Biochemist: The target is a thioesterase domain-containing protein from Bondarzewiaceae.

Target sequence: MGKDAAWIYSLPKSAHIDPTQIQGNLSPEQKQLQANIFTFFIDGAGAAASGYGASLGKRVNYVSMNIEKVEGRGFQAEGVCEVTVTEDMVNVFKVLHGGCSAYLIDLCSSAPLISLGIYEGNDMSGVSQSMNIIYHSSAKLGSELRIISNSISNQGKIRAARCEIYVS

Starting minibinder: DDDLYATFPSVYPDDSDDDKKKSRGSYTYNLSIYRYDKKSGELTLVGSDVRTVRNDPDDDDDDRKLVVAAEVLFLVLS

The two are predicted to dock like this:
């Protein structure tokens, strides 16, 4: 393996994400890679003893990923995920826990950056350096969450994405 | 050697026009990301974004409620 990105091609196929159900303009091979990498960050693709939040992460539905060229800015990606607020996601007032929101943001906001890496042939694996989170309203138990993530910057060692969570 | 990064986030409610037609429930997010080059001492703009989000249940095409928004920086490990 001479390239930094080679490790993503050796990941096992995701056991819980069917890449054919991911909407958007990625190729079938790119959708499979996206699913494998996303699953790896949830629970090590089964190799980890446990991953933080893995039971929740495996319930996140990967809805779509779209890459488009934006004049003057290069390629941009938008990913959409969904999940239902369940008992293990709420605080004592039965609304989505702020820490759970942060986990979902951490997991889902990486997805468009991963997709740009796959599309451009770069290794976009990494760790969260900072999260700047603003809470606008609550989401009660049973709410259907729609998690929309967009790439902002994919240059250099620090990359940026925006993540917005809505009740739909 | 790792570069230093500076980010300048801001969020403002949309108060344009003051006619209250669409300004309620709208927020504008601004982000600028600079890299500080330790060798030259210069700041270089490496990313920016302006995003207006609407949390308006009366929107005929969008009944969703904004719960949380975030900007996330990732360190690429290679």

Structural biologist: Every structure and outcome here is a computed prediction, with nothing measured in a lab.

Biochemist: The first round puts Y27N+D49Y+V67H+A69T into the binder. What happens?

Structural biologist: Y27 touches target H136, D49 forms salt bridges with target R73 and R162, V67 lies against target A139, I165 and Y166, and A69 pairs backbones with target I134. Computed binding goes down, so the starting design remains the parent. H67 and T69 hydrogen-bond to target S101 and H136 respectively, but N27 loses contact and Y49 forfeits the salt bridges, losses that may outweigh the gains.

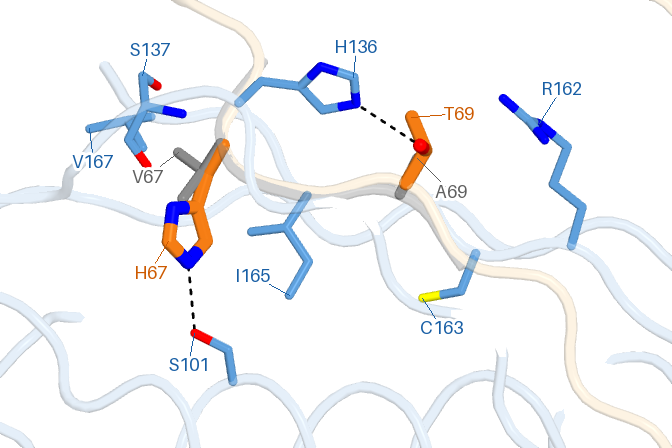
V67H+A69T near target S101, H136 and R162, with old side chains gray, new ones orange and target residues blue. Throughout, dashed lines are the polar contacts of just the one model drawn; the text counts only contacts that most of the models share.

Biochemist: What about F74Q?

Structural biologist: F74 rests against target S128 and the target's helical residues S109, S110 and L113. Predicted affinity holds steady, and the parent stays. Q74 touches target L113 and V127 and keeps the backbone bond to target R159, so the ring seems dispensable.

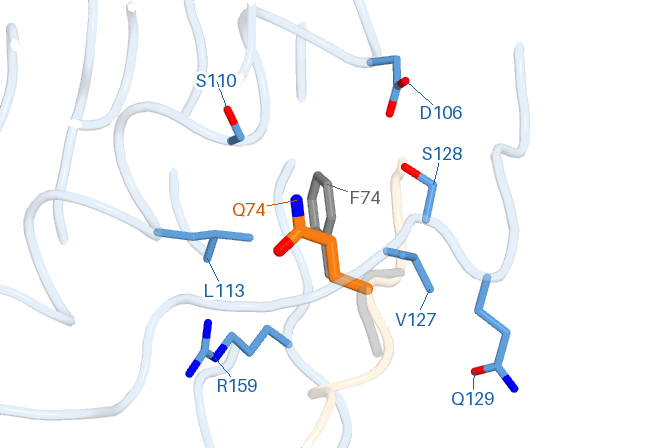
F74Q beside target S110, L113 and V127.

Biochemist: And E71Y?

Structural biologist: E71 only pairs backbones with target N132. The mutant is predicted to bind more tightly and becomes the parent. Y71 retains that pairing and reaches target I152 and R162. Its broad ring probably helps by covering the isoleucine and the arginine's long side chain.

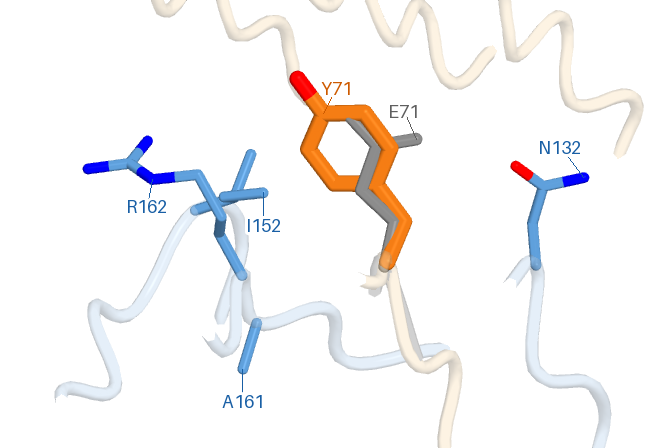
E71Y with target N132, I152 and R162.

Biochemist: How does the neighbouring A70L fare?

Structural biologist: A70 nestles against target I105 and I133. Leucine is expected to reduce affinity, so alanine stays. L70 keeps those neighbours and adds target N132, while binder L75 loses target K157 and I158. Extra bulk in a snug site may displace the strand.

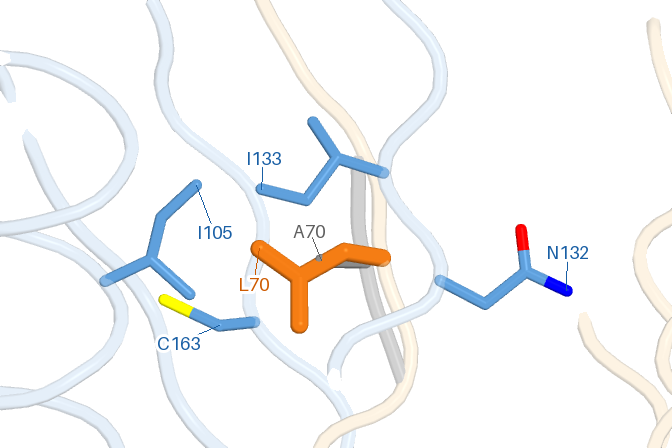
A70L among target I105, N132 and I133.

Biochemist: What does V67I+F74Q do?

Structural biologist: V67 contacts target A139, I165 and Y166, and F74 leans on the target helix. Computed binding is essentially unchanged, and neither mutation is kept. I67 now touches target S137, S138 and V167, and Q74 meets target L113 and V127. Both preserve their backbone pairing, which may explain the tolerance.

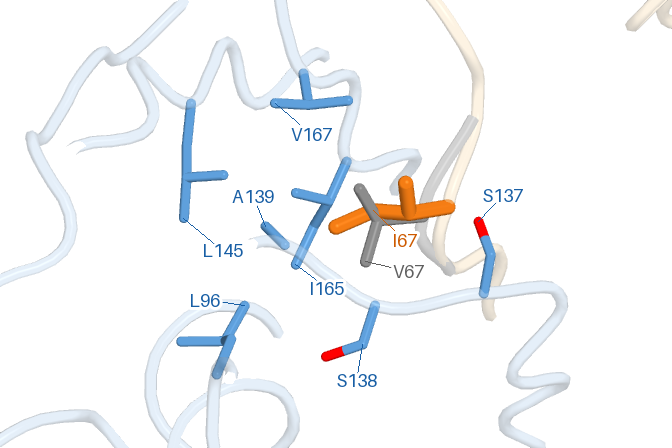
V67I near target S137, S138 and I165.

Biochemist: And R64D+S78D, in the binder's loops?

Structural biologist: R64 lies against target Y166, and S78 hydrogen-bonds to target K157. Predicted affinity is about the same, so the parent stands. The aspartates only graze those partners, suggesting that the original contacts contribute little.

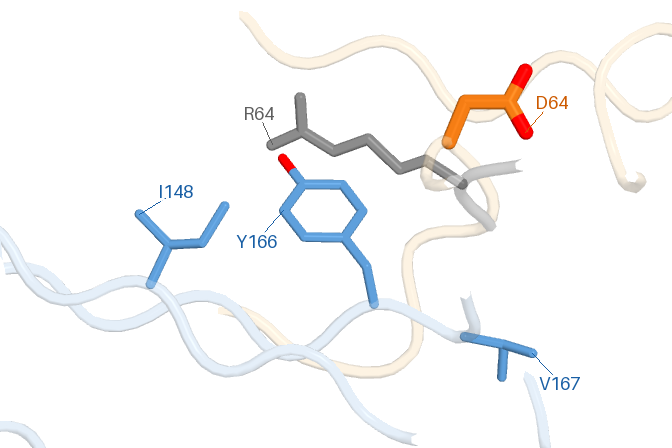
R64D beside target Y166 and V167.

Biochemist: What comes of S48R+V67K?

Structural biologist: S48 skims target R73 and I152, while V67 sits by target A139, I165 and Y166. Computed binding stays level, and the parent is retained. R48 makes only glancing contact. K67 hydrogen-bonds to target S137 and S138, but binder L66 loses its bond to that same S137, so gains and losses may cancel.

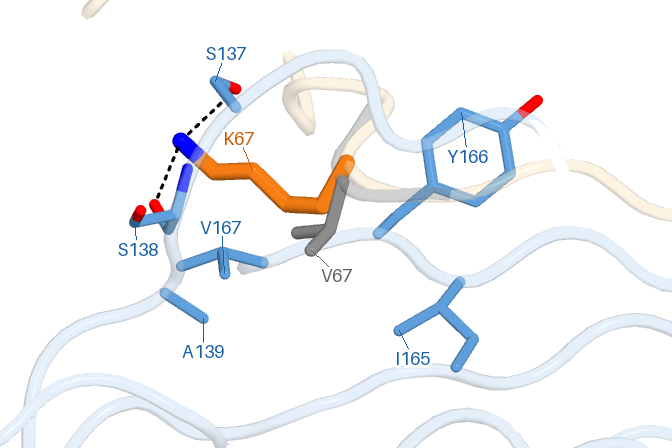
K67 from V67K with target S137, S138 and V167.

Biochemist: How about L31A+R51I+L66H+L75K?

Structural biologist: L31 brushes target I152 and A160, and R51 forms a salt bridge with target E164. L66 touches target H136 and Y166, and L75 touches target Q129, K157 and I158. This design is predicted to bind more weakly and is dropped. H66 gains a hydrogen bond to target E164, but I51 cannot form the salt bridge, A31 falls out of reach, and K75 loses target Q129 and K157. Any of those losses could be responsible.

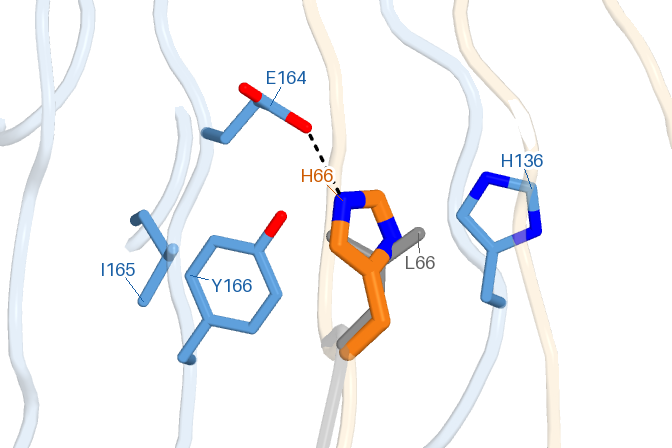
L66H near target H136, E164 and Y166.

Biochemist: What happens with T7M+A69F?

Structural biologist: T7 has no stable target contact, and A69 offers only its backbone bond to target I134. Computed binding goes up, and both mutations join Y71 in the parent. M7 stretches across target S130, M131 and N132, while F69 covers target R162 and E164. Binder V46 also pairs with target Q155. Burying more surface probably helps, though neither mutation can be credited alone.

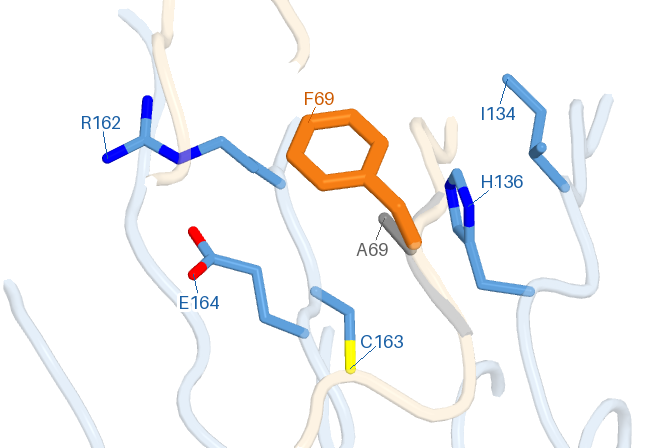
A69F with target I134, R162 and E164.

Biochemist: Then M7F+P9M+V46I+D49R?

Structural biologist: M7 spans target S130 to N132, P9 touches target N132, V46 pairs with target Q155, and D49 forms a salt bridge with target R162. Predicted affinity falls sharply, so the parent stays. F7 retains only target N132, M9 shifts to target I134, and I46 trades its pairing for contact with target I152. R49 gains a salt bridge to target E164 but puts positive charge beside target R162. Repulsion and lost contacts plausibly both contribute.

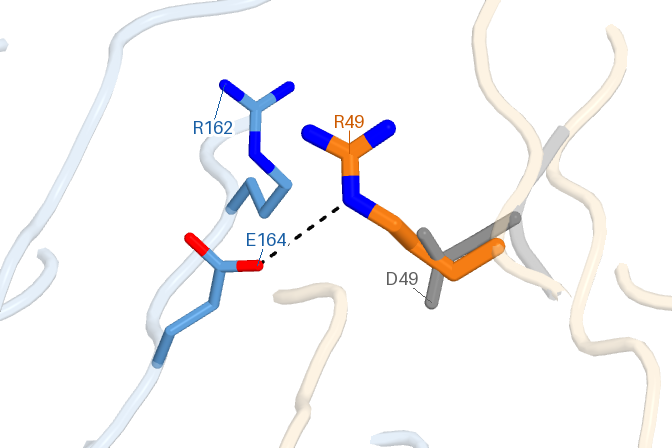
D49R near target R162 and E164, with the old binder overlaid on the new pose.

Biochemist: What about L66I alone?

Structural biologist: L66 rests on target H136 and Y166. Computed binding hardly moves, and leucine remains. I66 makes the same contacts, so either branched hydrocarbon seems to fit.

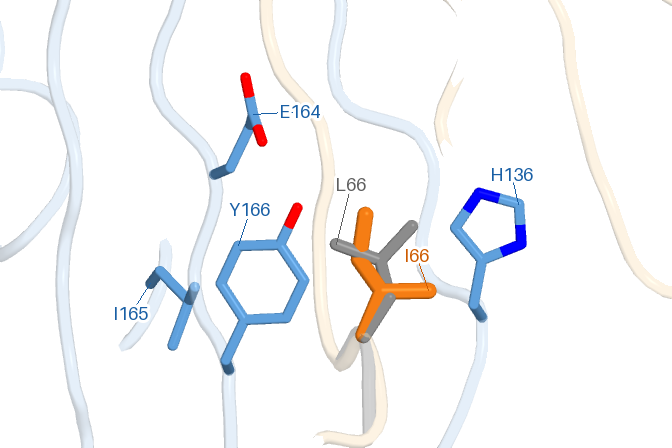
L66I beside target H136 and Y166.

Biochemist: And V68M+Y71A+V76Y+S78R?

Structural biologist: V68 contacts target I105, Y135 and I165, Y71 covers target I152 and R162, V76 touches target K157 and R159, and S78 has no lasting partner. The set is expected to reduce affinity and is discarded. M68 exchanges target I105 for L96 and S101, Y76 loses packing against target K157, and R78 forms a salt bridge with target D4. A71 keeps only its backbone bond. Given the earlier E71Y round, the missing ring is a likely contributor.

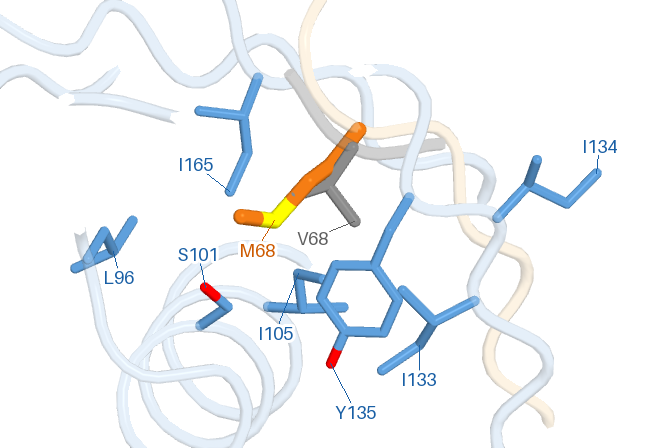
V68M among target L96, S101, I105 and Y135.

Biochemist: Where does Y5M+Y29L+K65W+L77Y lead?

Structural biologist: Y5, Y29 and K65 hydrogen-bond to target K157, H136 and S138 respectively, and L77 touches target V127. Computed binding goes down steeply, leaving the parent in place. Y77 gains contact with target S125 and G126. M5, L29 and W65 still touch target I158, I134 and V167 respectively, but those hydrogen bonds vanish, as does binder V46's pairing with target Q155. The binder may be losing anchors across the interface.

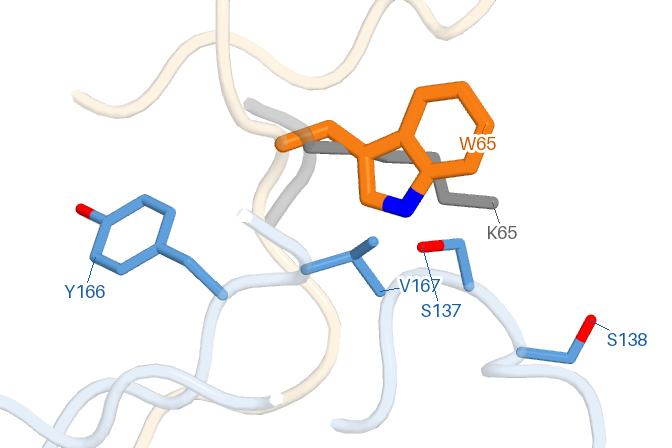
K65W near target S137, S138 and V167.

Biochemist: How does L31F+V67T+F74L+L75M turn out?

Structural biologist: L31 grazes target I152, V67's neighbours include target A139 and I165, F74 meets the target helix, and L75 touches target I158. The variant is predicted to bind more weakly and is set aside. F31 settles against target I152 and A160, and M75 adds target Q129 and K157. T67 hydrogen-bonds to target S137 but leaves target A139, while L74 loses target S109 and S110. Glutamine at 74 gives those up without a predicted penalty, so the contacts offer no clear explanation.

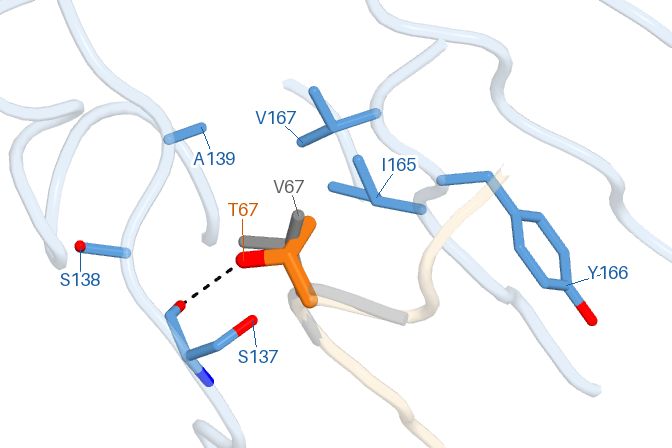
V67T with target S137, A139 and I165.

Biochemist: What follows from P9E+I33T+D49S+R51L?

Structural biologist: P9 touches target N132, and I33 skims target I158 and A160. D49 and R51 form salt bridges with target R162 and E164 respectively. These mutations are expected to reduce affinity greatly, and none is kept. E9 moves to target I134, and T33 disengages. S49 hydrogen-bonds to target R162 and L51 lies against target E164, but neither supplies a countercharge. That probably matters, although binder M7 and V11 lose contacts too.

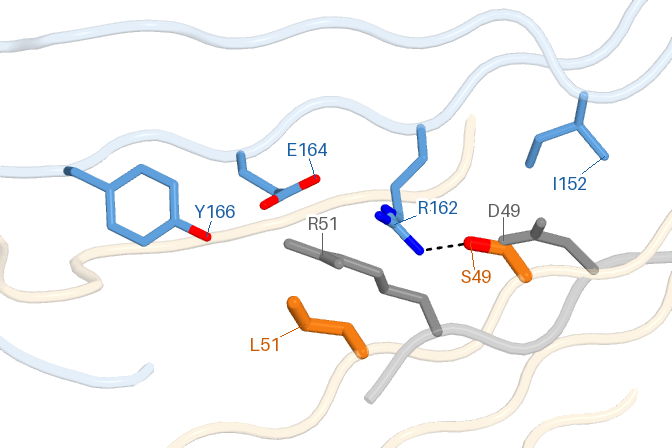
D49S+R51L beside target R162 and E164.

Biochemist: And S48T+R64L+V68I+F74Q?

Structural biologist: S48 brushes target R73, I152 and S153. R64 touches target Y166, close to the positive charge of target R146. V68 contacts target I105, Y135 and I165, and F74 meets the target helix. Computed binding goes up, making this the parent. T48's backbone bonds to target R73, L64 lies against target R146, Y166 and S168, I68 keeps target Y135 and I165, and Q74 touches target L113 and V127. Relieving repulsion at 64 while preserving packing may help, since R64D loses the packing and its round brings no gain. F74Q alone is neutral in an earlier parent, and the other mutations are never isolated.

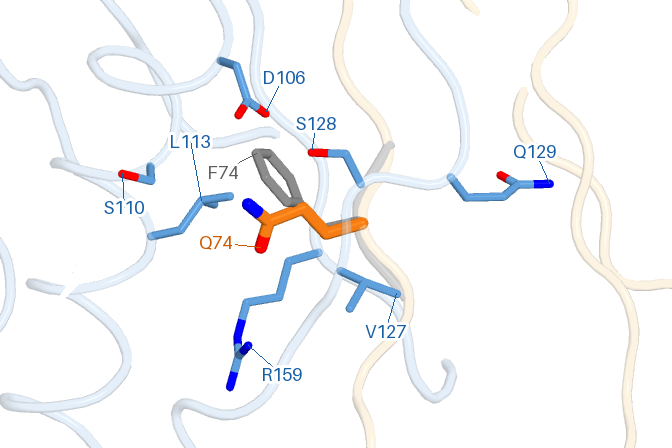
F74Q near target L113, V127 and R159.

Biochemist: Which design comes out best overall?

Structural biologist: That one, carrying T7M+S48T+R64L+V68I+A69F+E71Y+F74Q. It is predicted to bind far more tightly than the starting design.

Final sequence: DDDLYAMFPSVYPDDSDDDKKKSRGSYTYNLSIYRYDKKSGELTLVGTDVRTVRNDPDDDDDDLKLVIFAYVLQLVLS

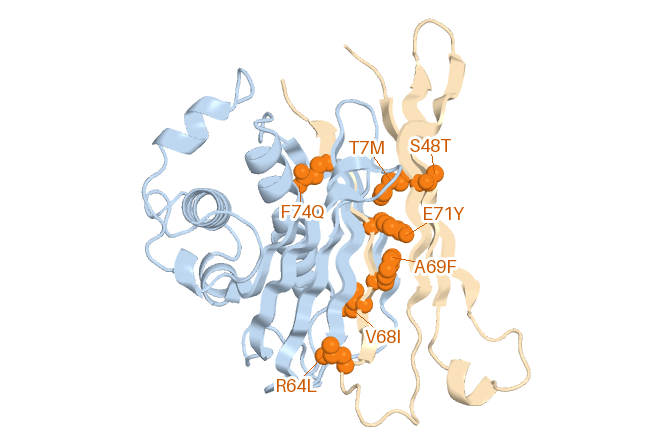
The final complex, with the target pale blue, the binder pale orange and side chains that differ from the start as orange spheres.

Biochemist: So what does this target want from a binder?

Structural biologist: The predictions favor a long binder strand, residues 65 to 76, pairing its backbone with target strands on both sides. Along it, they favor small alanine at 70, facing target I105 and I133, and tyrosine at 71, covering target I152 and R162. Phenylalanine at 69 and methionine at 7 are expected to enhance affinity together, as is the set containing leucine at 64 and isoleucine at 68. Position 66 accepts leucine or isoleucine, and 74 accepts phenylalanine or glutamine.

Evidence from combined mutations is less direct, but it favors keeping binder D49 and R51 opposite target R162 and E164, along with the hydrogen-bonding binder residues Y5, Y29 and K65. The predictions argue against crowding position 70, removing the ring at 71, placing positive charge at 49, or trading those salt bridges for neutral contacts.